How does a small protein hold on to a surface that is oily and charged at once? The site considered here, on a bacterial corrinoid adenosyltransferase, mixes aromatic rings with acidic and basic side chains across several helices and loops. A binder has to cover the rings while giving polar groups something in exchange for the water they lose. All structures and outcomes here come from computer prediction, and none has been measured in an experiment.

The target sequence is: MNSDKVKKGLVIVYTGEGKGKTSAALGGVLRAFGHGFKIKVFHFIKKDSGSGEQKVLRQLGIEVETLGKGFTWNSENIEDDIRLARNGWTKAANDILSGDYDLIVLDELNYVLDYAFLDSEMIIETLRKKPQNLHVIITGRGAPDNLVEFADLVTEMKMVKHPYHSMGLKAQKGVEY

The starting binder, a 63-residue miniprotein that meets the target with two helices and a tail, is: MYRDWTADALFRRLEELRAAARELRKYRTEESRREILELYRDMKRVARYLRENHGIEYEDDGR

Each candidate is made from the best design so far, the incumbent, and is compared with it.

With K44E and A47I together, does the binder attach better than before? No, it is predicted to attach far less well. In the binder's second helix, Lys44 forms a salt bridge with the target's Asp81 and hydrogen bonds to the backbone of Thr72 and Ser75, while Ala47 rests against the target's Trp73. The candidate has no reliable placement. Glutamate could repel Asp81 and isoleucine could crowd the ring, but we cannot divide the blame. The starting design remains the incumbent.

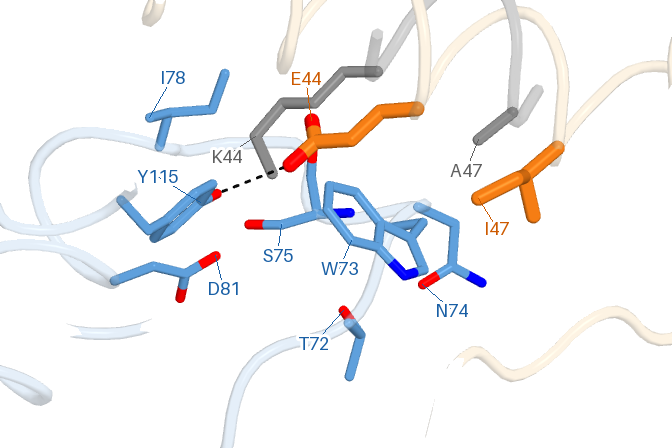
K44E and A47I near the target's Trp73, Ser75 and Asp81, with old side chains in gray, new ones in orange and target residues in blue. Only one of the repeated predictions is pictured each time, with dashes for its possible hydrogen bonds; the text counts only contacts that most of the models share.

What is the verdict on D61S? Neutral, by prediction. Asp61, in the binder's tail, lies against the target's Glu108, acid beside acid. Serine removes that clash of charges but also most of the contact, so the effects may cancel. We keep aspartate.

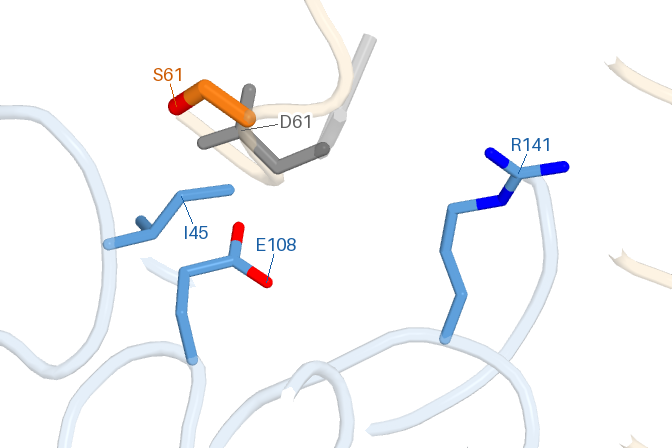
D61S with the target's Ile45, Glu108 and Arg141.

Is E59L a favourable change for binding? It is computed to be neither favourable nor harmful. Glu59, also in the tail, only grazes the target's Lys46, and leucine only grazes the target's Ile45. An oily side chain presumably earns little unless it is buried, and the incumbent stands.

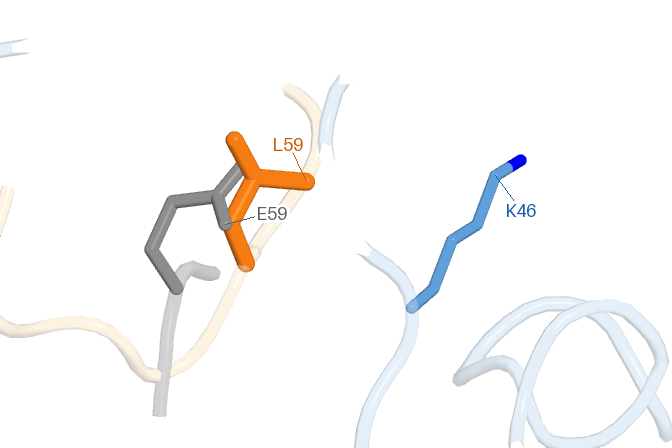
E59L beside the target's Lys46.

What is the likely effect of A21R? Likely a loss in binding. Ala21, in the binder's first helix, sits against the target's Tyr115, and with arginine there the complex cannot be modelled with confidence. A long, charged side chain probably lacks room where a methyl group fits. Alanine stays.

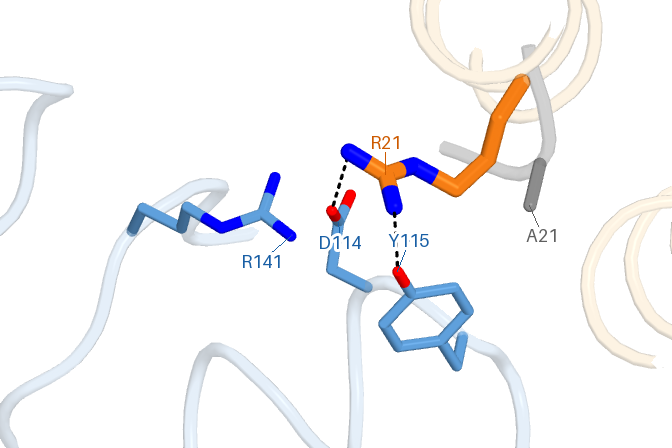
A21R with the target's Asp114, Tyr115 and Arg141.

Do D8L and R18N together improve affinity? No, predicted affinity drops. Both lie in the binder's first helix, where Asp8 has no lasting partner but Arg18 pairs with the target's Asp114 and leans on Tyr115 and Arg141. Asparagine has neither arginine's reach nor its charge, which makes it the natural suspect, though the pairing and an uncertain placement leave that unproven. Neither replacement is kept.

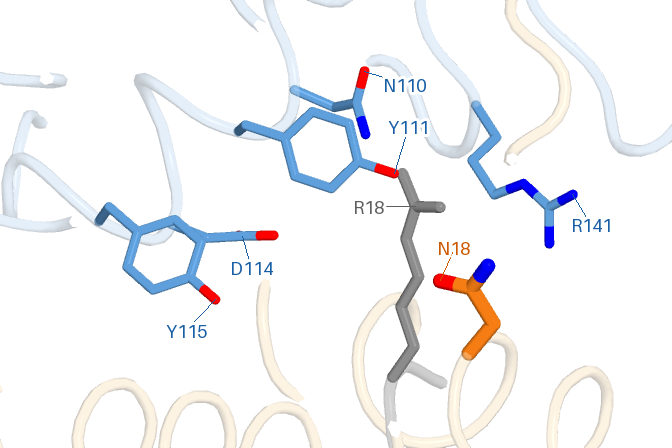
R18N with the target's Tyr111, Asp114, Tyr115 and Arg141.

Does N53H make this a better binder? No, the prediction is essentially unchanged. At this position, late in the binder's second helix, neither asparagine nor histidine holds any contact with the target, so there seems little to gain or lose. The incumbent stays.

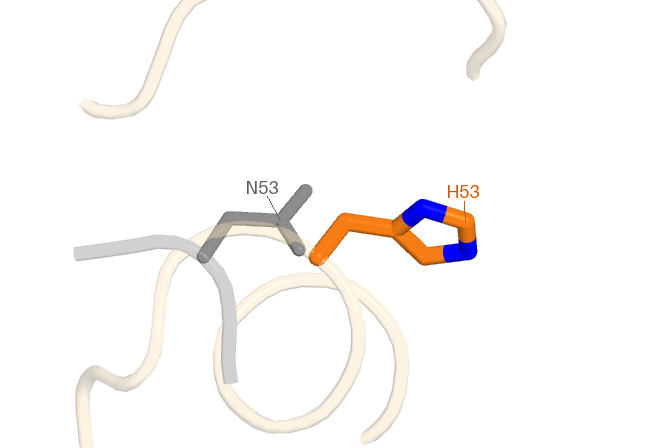
N53H, with no target residue near enough to be drawn.

After M43F, does the binder attach better than before? Yes, it is predicted to attach better. Met43, in the binder's second helix, lies against the target's Trp73 and Tyr115, and phenylalanine keeps both while also reaching Tyr111. A broad, rigid ring plausibly fills this aromatic patch better than a flexible thioether. Although the binder's Arg22 loses its salt bridge to the target's Glu17, this candidate becomes the incumbent.

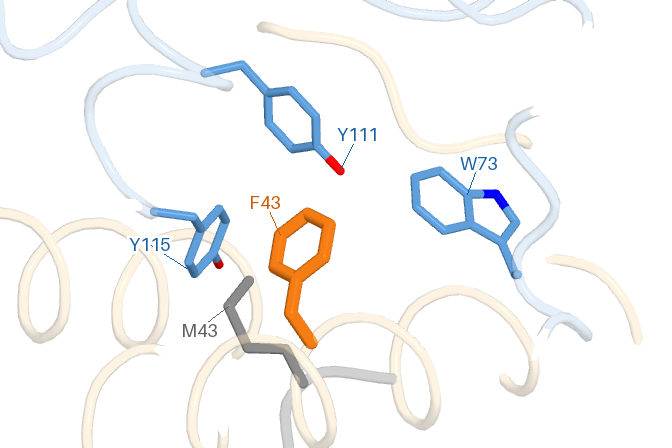
M43F among the target's Trp73, Tyr111 and Tyr115.

How should we judge E15A with R25K? Detrimental, by prediction. In the binder's first helix, Glu15 forms a salt bridge with the target's Arg141, which alanine gives up. Further along, lysine preserves Arg25's hydrogen bond to the backbone of the target's Leu113, but loses the salt bridge to Asp114 and the contact with Pro144, touching Ala116 instead. Keeping a charge does not guarantee keeping its partner. Either replacement could be responsible, and both are dropped.

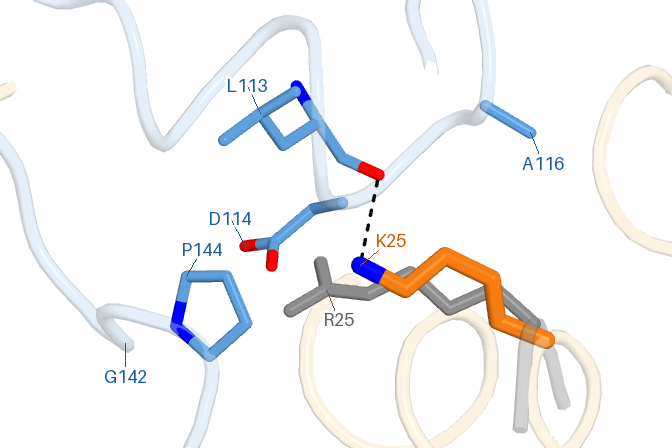
R25K with the target's Leu113, Asp114, Ala116 and Pro144.

Is E15D a favourable change? Yes, it is computed to be favourable. Aspartate keeps both the contact and the salt bridge with the target's Arg141, and the binder's Asp60 now meets the target's Gly140. The contacts do not fully explain the gain, though a shorter side chain may give up less freedom when it pairs. Asp15 joins Phe43 in the new incumbent.

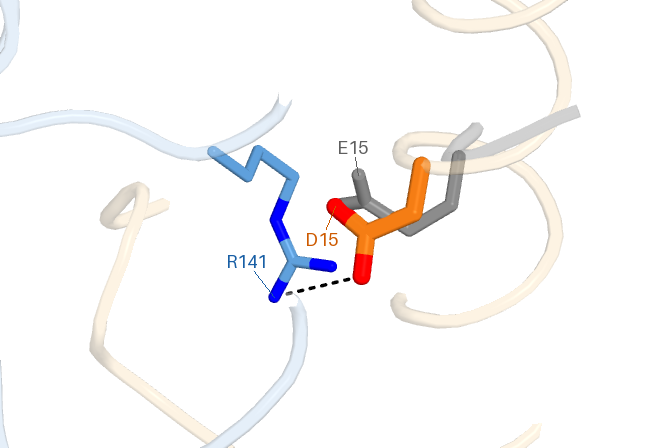
E15D beside the target's Arg141.

What should we expect from I36V? Likely a large loss in binding. Ile36, in the binder's second helix, rests on the target's Tyr115. Valine still touches that ring and adds Ala116, but the whole binder shifts and its Asp15 parts from the target's Arg141. Isoleucine's extra carbon may act as a spacer that sets how the helices sit, and we retain it.

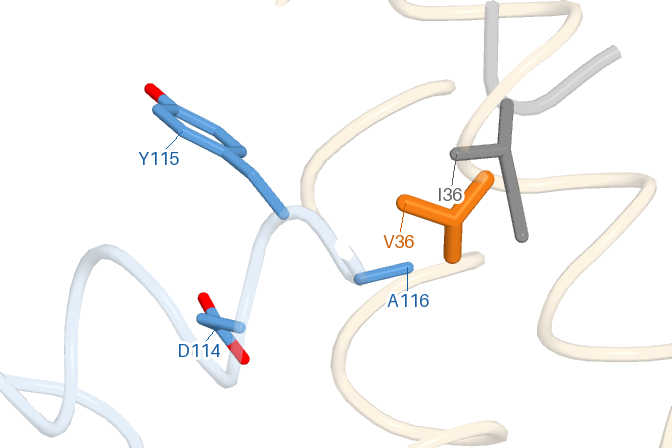
I36V with the target's Asp114, Tyr115 and Ala116.

Does R18M improve affinity? No, predicted affinity drops sharply. Methionine still lies against the target's Tyr111 and Tyr115, and it ends the close approach of the binder's Arg18 to the like-charged Arg141 of the target. However, it can only touch Asp114, where arginine forms a salt bridge. That suggests this position needs a charged tip as well as a long stem, so Arg18 stays.

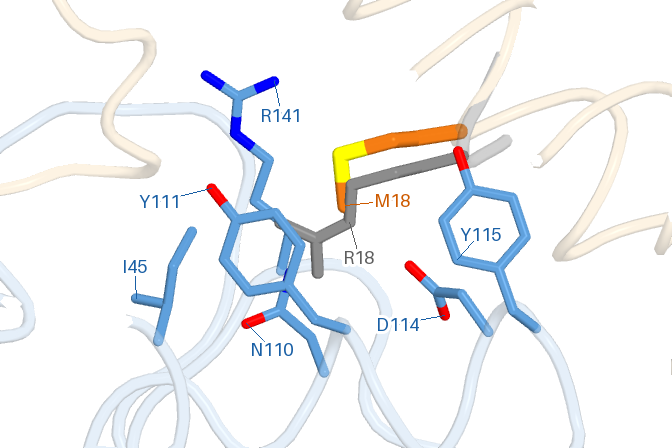
R18M with the target's Tyr111, Asp114, Tyr115 and Arg141.

Do D15E and F43Q together make a better binder? No, a far worse one in the prediction. Gln43 hydrogen bonds to the target's Tyr111 and still touches Tyr115, but loses Trp73. The binder shifts, and its Glu15 finds no lasting partner. Glutamate reaches the target's Arg141 in earlier designs, so we may suspect the polar amide in an aromatic patch, although this candidate does not isolate it. The incumbent holds.

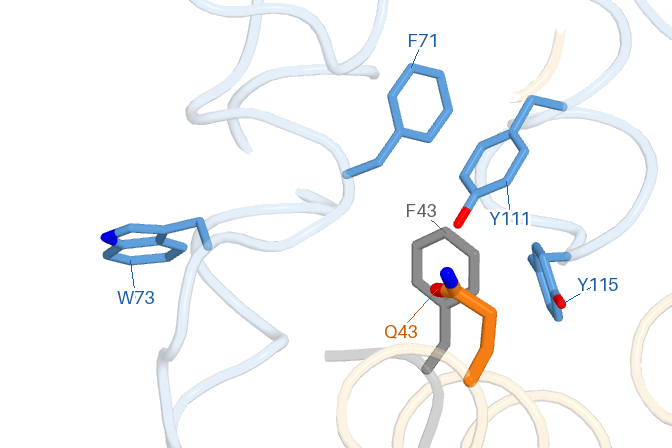
F43Q among the target's Phe71, Trp73, Tyr111 and Tyr115.

With R22N and I56N, does the binder attach better? No, it is expected to attach far less well, and no dependable arrangement of the complex emerges. Arg22, in the binder's first helix, pairs with the target's Asp114 and touches Gly142, while Ile56 in the tail has no regular target contact. Losing the salt bridge could explain the result, but so could disturbing the binder's own fold by removing an oily residue. Both replacements are set aside.

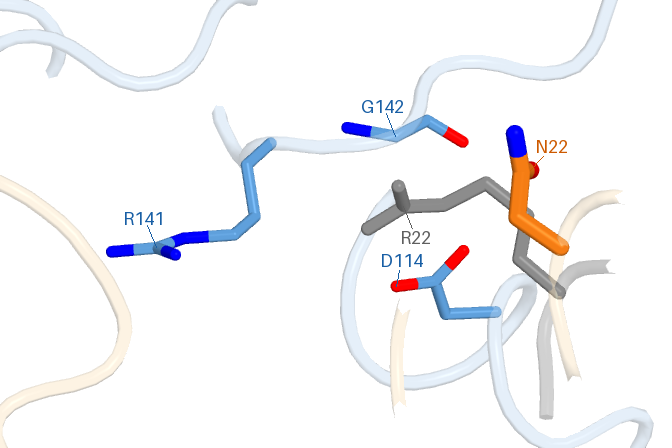
R22N with the target's Asp114, Arg141 and Gly142.

What is the verdict on D15N with E38R? Beneficial, by prediction. Asn15 stays against the target's Arg141, exchanging the salt bridge for a hydrogen bond. Position 38, in the binder's second helix, has no lasting target contact with either side chain. Elsewhere the binder's Phe43 trades the target's Tyr111 for Phe71, which the binder's Tyr58 also meets. This candidate alone cannot tell us which replacement helps, and both pass into the new incumbent.

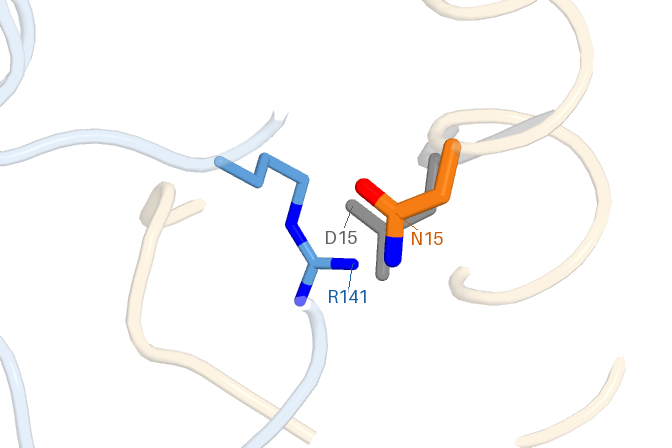
D15N beside the target's Arg141.

Is N15D, with Arg38 left in place, a favourable change? No, it is computed to be unfavourable. The salt bridge to the target's Arg141 returns, yet the neutral amide does better, so asparagine earns credit of its own in this background. Perhaps a carboxylate costs more to strip of water than the ion pair repays. We keep Asn15.

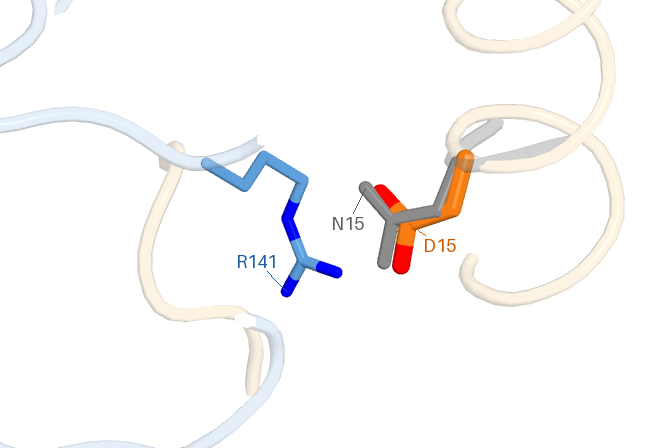
N15D beside the target's Arg141.

What is the likely effect of R41M with Y58Q? Likely a large loss in binding. In the binder's second helix, methionine touches the target's Ile78 just as Arg41 does. In the tail, Tyr58 covers the target's Ile45 and Phe71, whereas glutamine only skims Ile45, and the binder's Asp60 loses its backbone hydrogen bond to the target's Glu108. The missing ring looks the likelier cause, without being tested alone. The incumbent is unchanged.

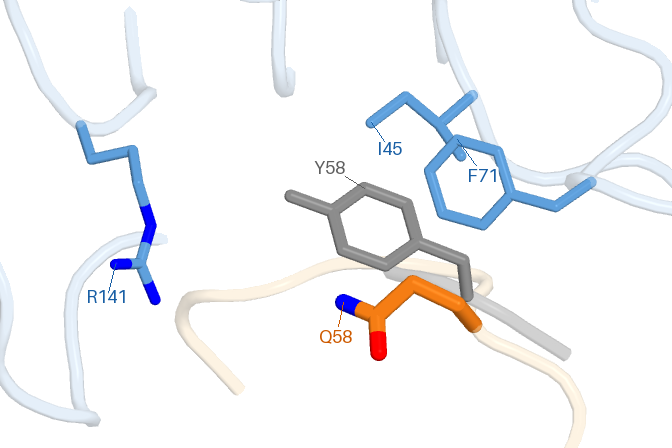
Y58Q with the target's Ile45, Phe71 and Arg141.

Does N15A improve affinity? No, predicted affinity falls steeply. Alanine loses both the hydrogen bond and the contact with the target's Arg141, and the binder's tail lets go of the target's Ile45 and its salt bridge with Lys47. So being uncharged is apparently not enough at position 15, where the side chain seems to need a polar group that engages the arginine. Asparagine remains.

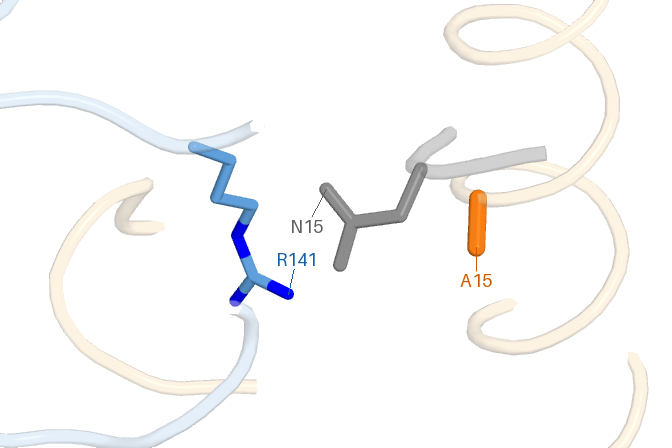
N15A beside the target's Arg141.

Does L37M make this a better binder? No, it is predicted to be about the same. Leu37, in the binder's second helix, only brushes the target's Ile78, while methionine settles against Ile78 and Phe117. Meanwhile the binder's Tyr58 loses the target's Phe71, which may offset that closer fit. Leucine is retained.

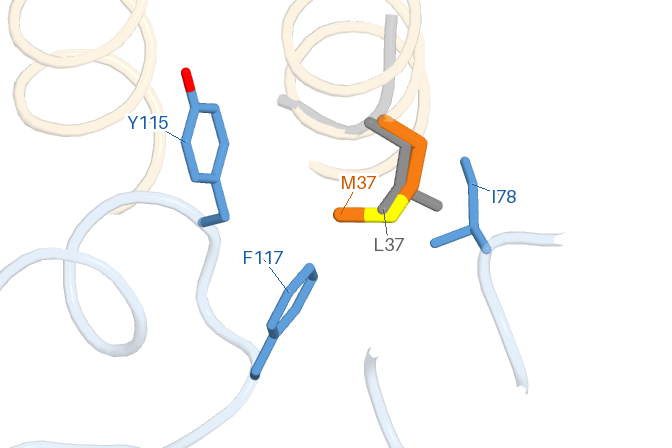
L37M with the target's Ile78, Tyr115 and Phe117.

With R18Y and Y40I, does the binder attach better than before? No, it is predicted to attach far less well, with no trustworthy placement. Tyrosine cannot supply the salt bridge from the binder's Arg18 to the target's Asp114. In the second helix, Tyr40 lies among the target's Phe71, Ile78, Tyr115 and Phe117 and hydrogen bonds to Asp81, and isoleucine has neither its ring nor its hydroxyl. Either loss might suffice, and neither replacement is adopted.

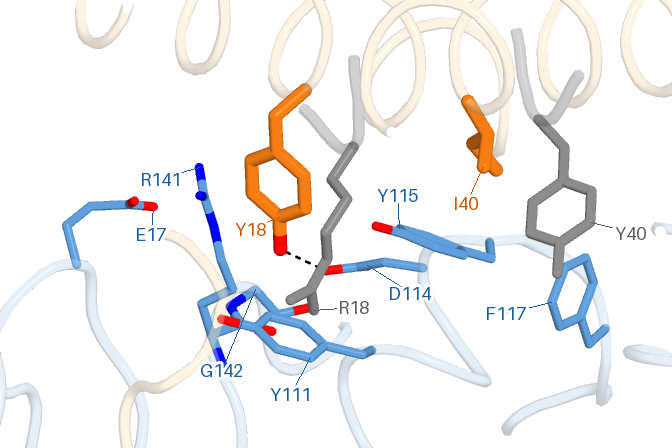
R18Y and Y40I with the target's Tyr111, Asp114, Tyr115, Phe117 and Arg141.

The best design overall therefore carries E15N, E38R and M43F. It is predicted to bind far better than the starting design, and its interface is modelled with confidence.

Its sequence is: MYRDWTADALFRRLNELRAAARELRKYRTEESRREILRLYRDFKRVARYLRENHGIEYEDDGR

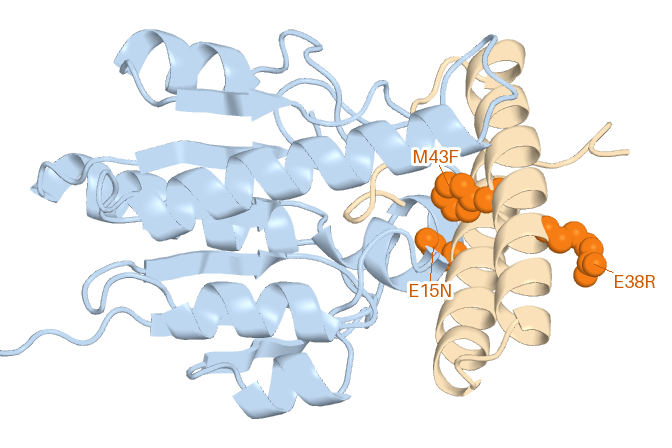
The whole final complex, with the target in pale blue, the binder in pale orange and the side chains that differ from the start as orange spheres.

What, then, does this target want? The predictions favour a close nonpolar fit around its Tyr115 and Phe71, supplied by a small alanine at binder position 21, isoleucine at 36 and phenylalanine at 43. The binder's Tyr40 and Tyr58 extend that cover, though the evidence for each comes from paired replacements.

They also favour positive charge facing the target's acids. The binder's Arg18 has the clearest support, with Arg22 and Arg25 joining it at the target's Asp114, and Lys44 pairing with the target's Asp81; those last three are likewise changed only in pairs. Opposite the target's Arg141, binder position 15 does best with a short polar side chain, asparagine ahead of aspartate and aspartate ahead of glutamate. Binder positions 37, 53, 59 and 61 tolerate the replacements tried without gaining from them, and the contribution of Arg38 is unresolved.

On the binder, the predictions argue against putting a long, charged residue at 21, trimming Ile36, removing the charge at 18 or reducing 15 to alanine. They also counsel caution over trading its interface rings for polar side chains or placing an acid opposite the target's Asp81.